# Interface mutations in a minibinder against a putative snRNP Sm-like protein

A phenylalanine on a β-strand of the target, a putative snRNP Sm-like protein, distinguished the site by offering both its backbone for strand pairing and its ring for packing. The starting design, a 94-residue minibinder, approached this region with a short strand, several loops and its second helix.

Target sequence: MGDQNRRPFDVLNEAKDGRVLVTLKGYGDEEKQVSGELQAFDKHLNIWLEDARVTGEDGQTDYGQLFVRGDNVLFVSPE

Starting binder sequence: NNSKKDIYAHPNPNKDISAKEFVKVFKKSGIDNVDLEELDKEILKPMLRTFRRFLKELRKFLKEGKVSKKEIKEIKKIIKIVKKLIKEIEKLLQ

A model of the two together, with the target as the first chain:
């Protein structure tokens, strides 16, 4: 019965100690994604990642550590 | 009033980086402009650990004497900022 809605916060809870893919709000048609090892998050979707990779229109950039503001999170998926 | 950023990339204290690179990345990160009161303890705790490691690394740069006079000035400014952030986070975690 019924599909379970997957909210970003619920995905983050399930992904403890794993990698996540975070889709960010974009301008126009551009979409930016960030992946990394989930180190911490809160109920406002502020997210702390390690070994992160940002993927955008111009390719990929790796970062050792990354803080993502919750205001900019569109949704979260396991990766 | 700087624009809010989607992402704050900051120095990785677990990797060898030069004082010059640390200063460059820290200044561009804007991490000191994040409103700490909006963050839950789950974010504040790893942030506190990271800032404490920043402080250790910054002091190490000064002790080793491998930094220019310009870099010393910038490092001391960043130490003041990081100390303030640490104190603020510690209060929020009480």
């Amino acid at each position: 019965m019924g599909d379970q809605n997957r909210r970003p916060f619920d995905v983050l809870n399930e992904a403890k100690d794993g990698r996540v893919l975070v889709t960010l709000k974009g301008y126009g048609d551009e979409e930016k994604q960030v992946s990394g090892e989930l180190q911490a998050f809160d109920k406002h979707l502020n997210i702390w990642l390690e070994d992160a990779r940002v993927t955008g229109e111009d390719g990929q950039t790796d970062y050792g550590q990354l803080f993502v503001r919750g205001d900019n999170v569109l949704f979260v998926s396991p990766e | 009033n700087n624009s809010k950023k989607d992402i704050y990339a900051h120095p990785n204290p677990n990797k060898d980086i030069s004082a010059k690179e640390f200063v460059k990345v820290f200044k561009k990160s804007g991490i000191d402009n994040v409103d700490l009161e909006e963050l839950d303890k789950e974010i504040l705790k790893p942030m506190l650990r990271t800032f404490r490691r920043f402080l250790k690394e910054l002091r190490k740069f000064l002790k080793e004497g491998k930094v220019s006079k310009k870099e010393i000035k910038e490092i001391k400014k960043i130490i003041k900022i990081v100390k303030k952030l640490i104190k603020e986070i510690e209060k929020l975690l009480q």

All structures and effects described here were computed by prediction, and none was measured. Each variant was compared with the parent sequence, the best design up to that point.

## 1. Variant A9G

The A9G variant's engagement with the target was predicted to remain steady. In the binder's strand, Ala9 had rested against target Tyr63, which glycine only grazed. Binder His10 gained a backbone hydrogen bond to target Gly64, perhaps offsetting the lost packing. The parent sequence was kept.

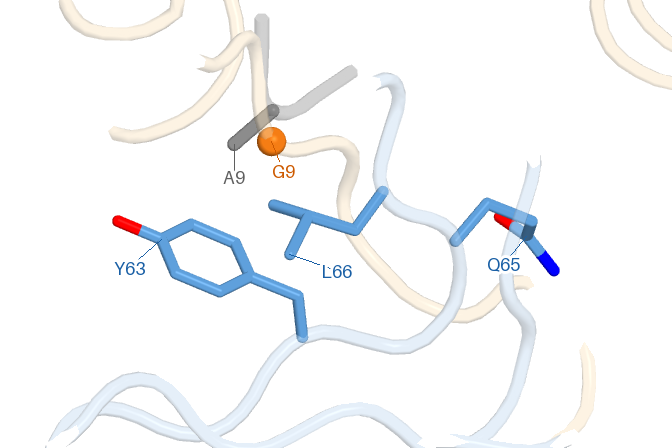
A9G is shown with the old side chain in gray, the new residue in orange, and target Tyr63, Gln65 and Leu66 in blue. Here and below, any dashes link polar atoms that lie close in one sampled model; a bond that most other predictions lack is treated as absent in the text.

## 2. Variant Y8E, A9S, L39S

Per the model, Y8E, A9S and L39S together probably impaired recognition severely, and they were discarded. No reliable pose emerged. Binder Tyr8 and the loop residue Leu39 had both covered target Phe67, and Ala9 had met target Tyr63, so polar replacements plausibly stripped away hydrophobic packing.

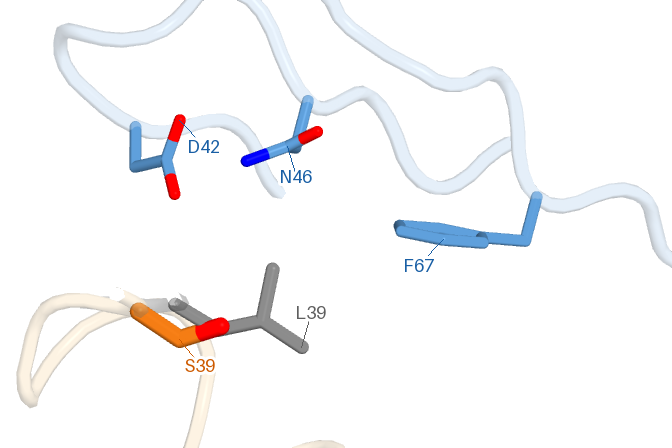
L39S is overlaid on the parent pose beside target Asp42, Asn46 and Phe67.

## 3. Variant D40Q

In silico, D40Q was expected to lower affinity sharply, and it was rejected. Binder Asp40, in a loop, had made a hydrogen bond involving backbone with target Asp42 despite their like charges. Removing that repulsion might have seemed helpful, and without a dependable pose the contacts did not explain the loss.

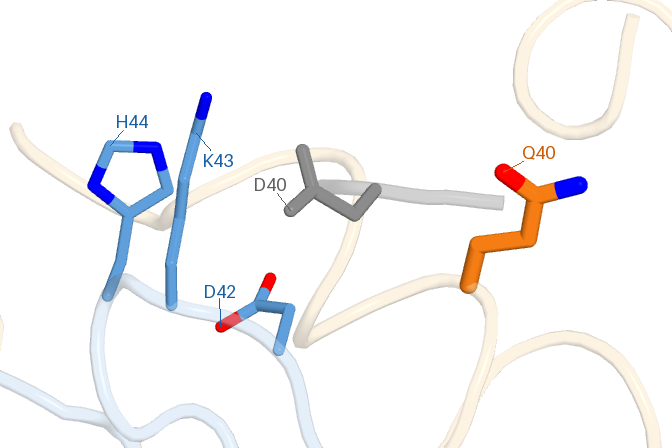
D40Q is overlaid on the parent pose near target Asp42, Lys43 and His44.

## 4. Variant Y8F

Modeling suggested that, upon Y8F, the binder lost affinity, so tyrosine stayed. Binder Tyr8 had paired its backbone with target Phe67 and lain against both that residue and Arg69. The variant could not be placed with confidence, which implied that the hydroxyl mattered, perhaps by suiting the polar surroundings of the arginine.

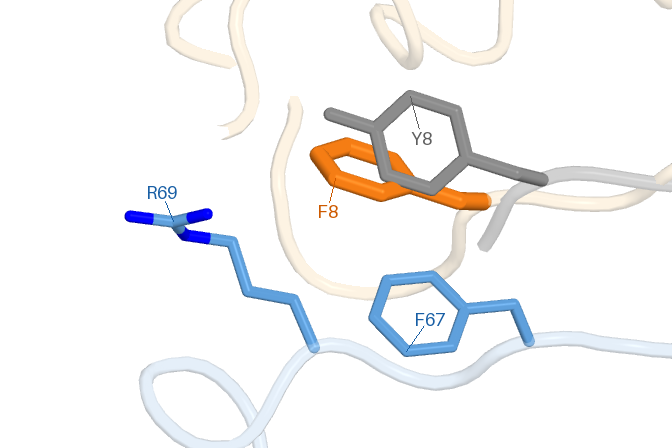
Y8F is shown with target Phe67 and Arg69.

## 5. Variant K5Q, A9L, D40P

Model output for K5Q, A9L and D40P indicated impaired binding, and the parent sequence stood. The pose was uncertain. Binder Lys5 had only brushed target Arg69 and Asn72, so crowding by Leu9 or a loop constrained by Pro40 seemed likelier causes, although neither was isolated here.

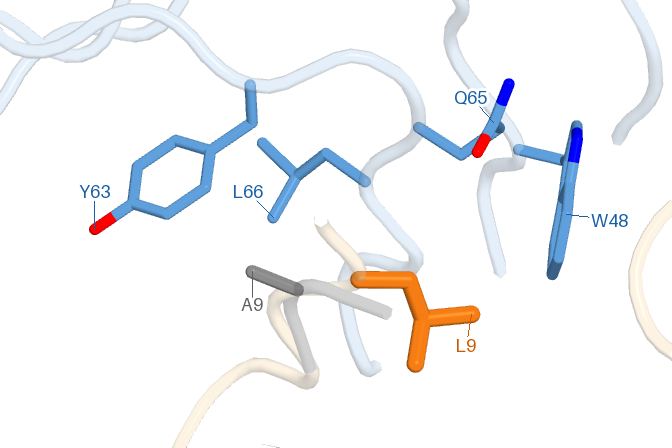
A9L is shown with target Trp48, Tyr63, Gln65 and Leu66.

## 6. Variant D6E, A9G, V25I

With D6E, A9G and V25I, predicted engagement intensified greatly, and this variant became the parent sequence. In the loop before the binder's strand, Glu6 kept the backbone hydrogen bond to target Arg69, gave up a hydrogen bond to target Asn72 and formed a salt bridge with target Lys32. Binder His10 again paired with target Gly64, while Ile25, in the binder's first helix, made no lasting contact. Because A9G alone had been neutral, glutamate's longer reach was a plausible but unproven explanation.

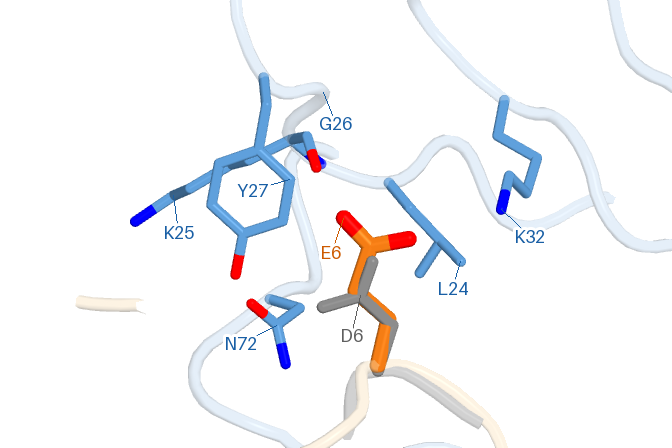
D6E is shown with target Leu24, Lys25, Gly26, Tyr27, Lys32 and Asn72.

## 7. Variant E6F, Y8K, M47F

According to the model, E6F, Y8K and M47F probably weakened recognition greatly, and none was retained. Binder Phe6 lost the salt bridge to target Lys32 and the backbone bond to target Arg69. Binder Lys8 no longer lay against that arginine, possibly through charge repulsion. Phe47, in the binder's second helix, reached target Phe67 as well as Trp48, but this evidently did not compensate.

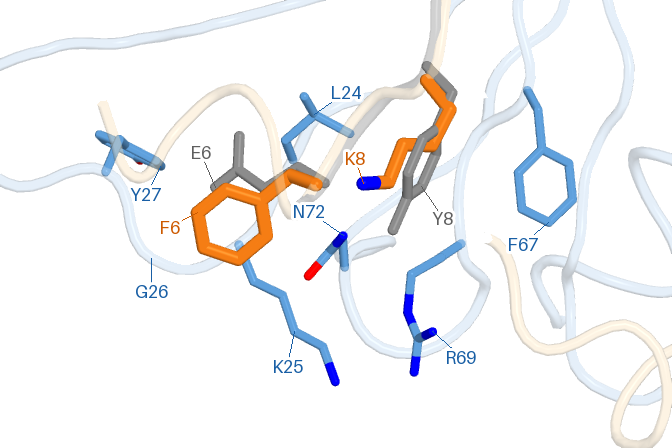
E6F and Y8K are shown with nearby target residues, including Tyr27, Phe67, Arg69 and Asn72.

## 8. Variant I43F

In silico, I43F left expected affinity essentially unaltered and was not adopted. From the binder's second helix, Ile43 had covered target Ala40, Phe41, Asp42, Asn46 and Ile47. Phenylalanine left target Asp42 and reached Trp48 and Phe67, while binder Leu39 lost its contact with the latter, suggesting that packing was merely redistributed.

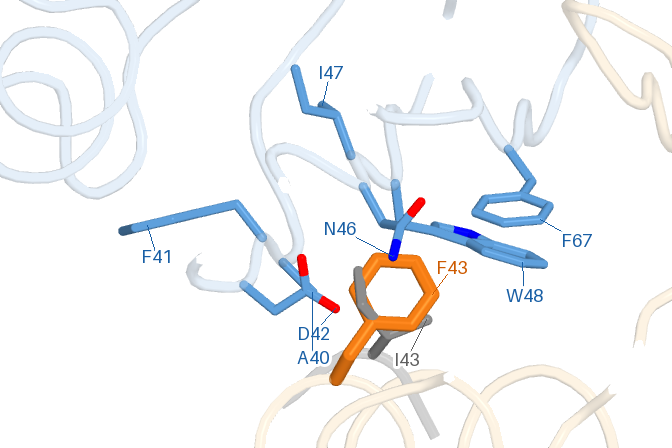
I43F is shown with target Ala40, Phe41, Asp42, Asn46, Ile47, Trp48 and Phe67.

## 9. Variant K4L

Modeling suggested that K4L cost the binder much of its affinity, and it was dropped. The binder's loop residue Lys4 had lain against target Arg69 despite their like charges, whereas leucine only skimmed target Tyr27. Binder Glu6 also lost its salt bridge, and binder Ile31 and Val34 parted from target Phe67, so the lysine may have helped position the surrounding loops.

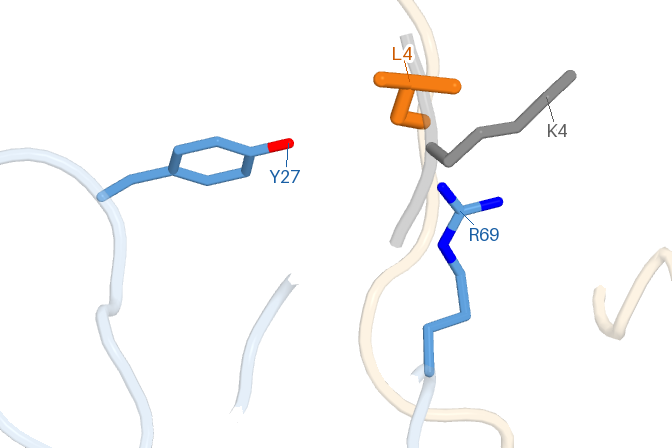
K4L is shown with target Tyr27 and Arg69.

## 10. Variant N1L, K5L, I7V

With N1L, K5L and I7V, engagement was predicted to fade markedly, leaving the parent sequence in place. Binder Ile7 had nestled against target Val54, Leu66 and Val68, a hydrophobic patch that the shorter valine scarcely reached. The new leucines made little or no contact, and the salt bridge to target Lys32 disappeared. Underpacking at binder position 7 was a reasonable inference, though it was not tested alone.

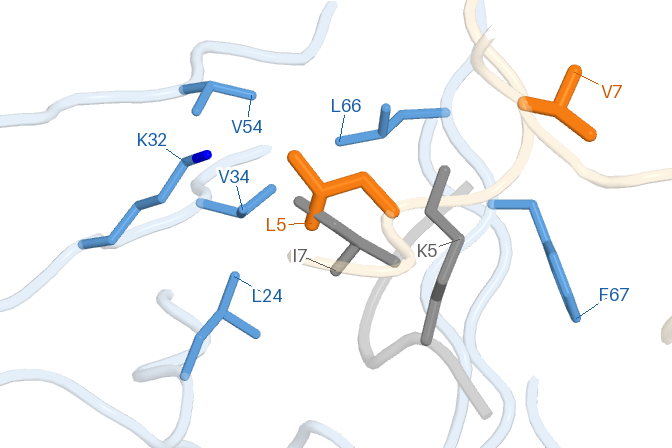
I7V and K5L are shown with the parent overlaid on the new pose, near target Leu24, Lys32, Val34, Val54, Leu66 and Phe67.

## 11. Variant E6R, Y8E, I43K, R53K

Per the model, E6R, Y8E, I43K and R53K probably damaged recognition severely, and they were set aside. No trustworthy pose was obtained. Binder Arg6 might have repelled target Lys32, while binder Glu8 and Lys43 put charges where aromatic and aliphatic side chains had packed. Binder Arg53 had made no stable contact.

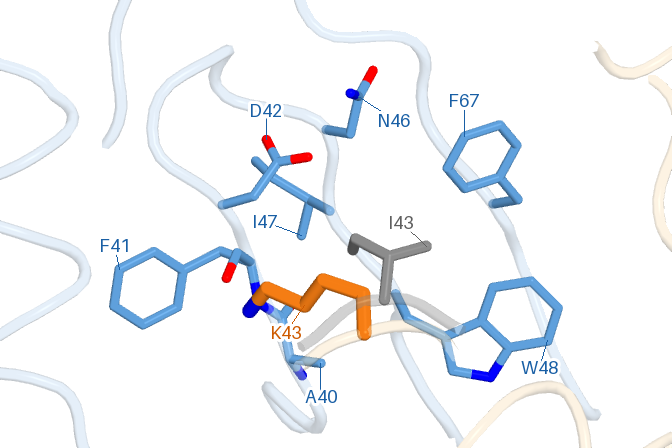
I43K is overlaid on the parent pose among target Ala40, Phe41, Asp42, Asn46, Ile47, Trp48 and Phe67.

## 12. Variant H10L

Model output for H10L indicated improved binding, and the mutation entered the parent sequence. Leu10 preserved the binder strand's backbone hydrogen bonds to target Gly64 and Gln65 and added packing against target Trp48. A nonpolar side chain probably suited the indole ring better, outweighing the lost contact between binder Thr50 and target Gln65.

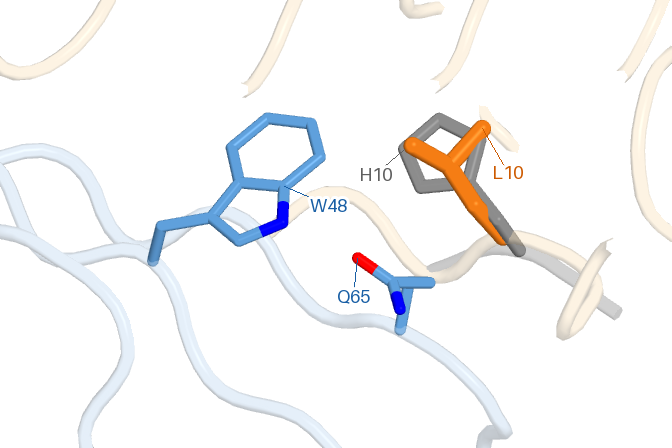
H10L is shown with target Trp48 and Gln65.

## 13. Variant F26W

In silico, F26W was not expected to alter affinity appreciably, and it was not carried forward. Neither side chain at this position in the binder's first helix touched the target consistently. Binder Pro46 gained packing with target Trp48, and binder Thr50 a hydrogen bond to target Gln65, without evident benefit.

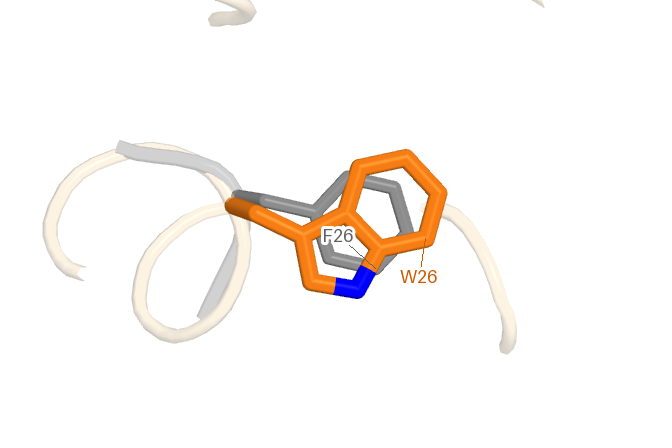
F26W is shown with no target residue close enough to be drawn.

## 14. Variant G9L

Modeling suggested a large loss of affinity upon G9L, so glycine remained. Leucine found no substantial packing, only grazing target Gln65, and binder Leu10 lost its backbone bond to target Gly64. Since alanine had been tolerated without that bond, leucine's bulk probably disturbed the fit of the strand more broadly.

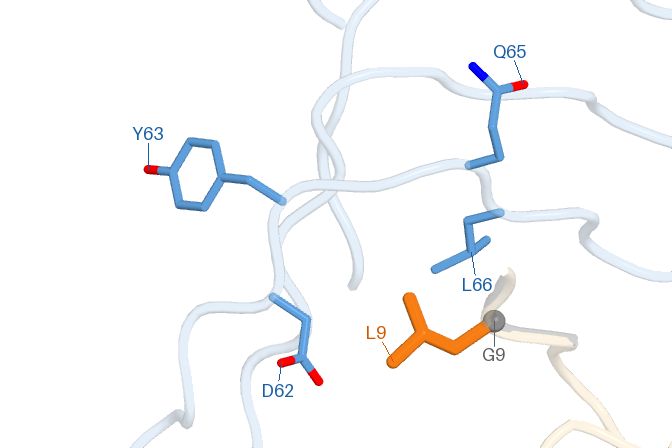
G9L is shown with target Asp62, Tyr63, Gln65 and Leu66.

## 15. Variant Y8D

The Y8D variant's predicted engagement faded sharply, and it was rejected. Binder Asp8 kept the backbone bond to target Phe67 but lost the ring's packing against target Phe67 and Arg69, and binder Glu38 lost its salt bridge to that arginine. Backbone pairing alone thus appeared insufficient here.

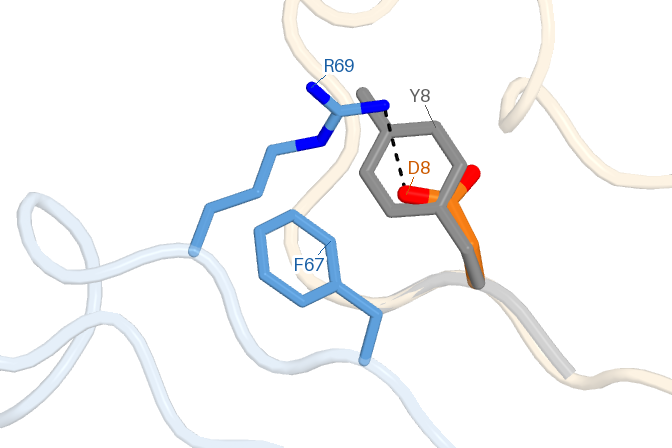
Y8D is shown with target Phe67 and Arg69.

## 16. Variant E21K, E42D, K45R, P46A

Per the model, E21K, E42D, K45R and P46A probably enhanced recognition, and all joined the parent sequence. In the binder's second helix, Pro46 had only brushed target Ala40, whereas Ala46 settled against target Trp48, as did binder Ile43. Binder Ile25 reached target Tyr63, and binder Thr50 hydrogen-bonded to target Gln65. The binder's Lys21, Asp42 and Arg45 made little or no contact. Replacing proline may have let the helix sit better, but no variant isolated that mutation.

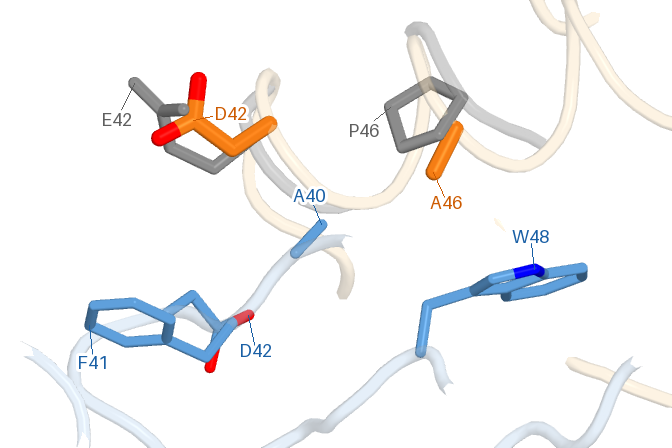
E42D and P46A are shown with target Ala40, Phe41, Asp42 and Trp48.

## 17. Variant D42E, I43R, R49Y

Model output for D42E, I43R and R49Y pointed to greatly impaired binding, and the parent sequence was retained. The pose was unresolved. Binder Asp42 and Arg49 had been peripheral, whereas Ile43 had spanned a patch including target Phe41, Trp48 and Phe67. Placing a charge there was the likeliest cause, consistent with the variant containing I43K.

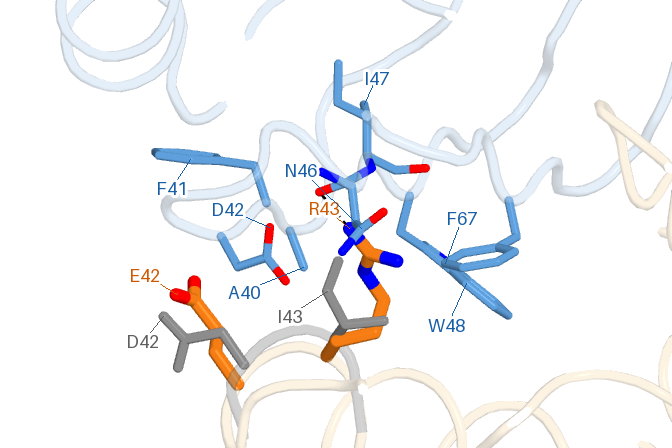
I43R and D42E are overlaid on the parent pose near target Ala40, Phe41, Asp42, Asn46, Ile47, Trp48 and Phe67.

## The resulting design and the target's preferences

Variant 16 was the best design overall, with a confidently modeled interface and far better predicted binding than the start. It carried D6E, A9G, H10L, E21K, V25I, E42D, K45R and P46A.

Final binder sequence: NNSKKEIYGLPNPNKDISAKKFVKIFKKSGIDNVDLEELDKDILRAMLRTFRRFLKELRKFLKEGKVSKKEIKEIKKIIKIVKKLIKEIEKLLQ

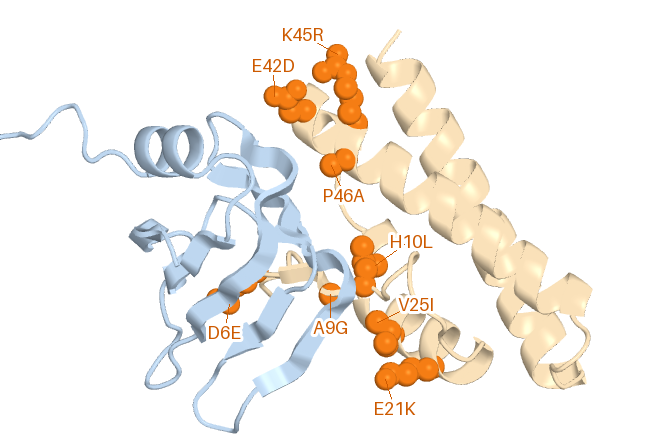
The final complex is shown with the target in pale blue, the binder in pale orange and the side chains that differ from the start as orange spheres.

The predictions favored a binder whose positions 6, 8 and 10 paired their backbones with the target between Gly64 and Arg69. Along this binder segment, they preferred tyrosine at 8, glycine or alanine at 9, and leucine at 10 against target Trp48. Isoleucine at 7 and glutamate at 6 were supported only by combined mutations, and the glutamate's salt bridge was not evident in the final model.

In the binder's second helix, the predictions favored a large hydrophobic residue at 43, either isoleucine or phenylalanine, and the best design also set Ala46, Met47 and Thr50 against target Trp48. They disfavored replacing binder Tyr8, placing bulky leucine at 9 and, with less certainty, introducing positive charge at 43. They also favored keeping binder Lys4 and Asp40, although each lay beside a like charge on the target.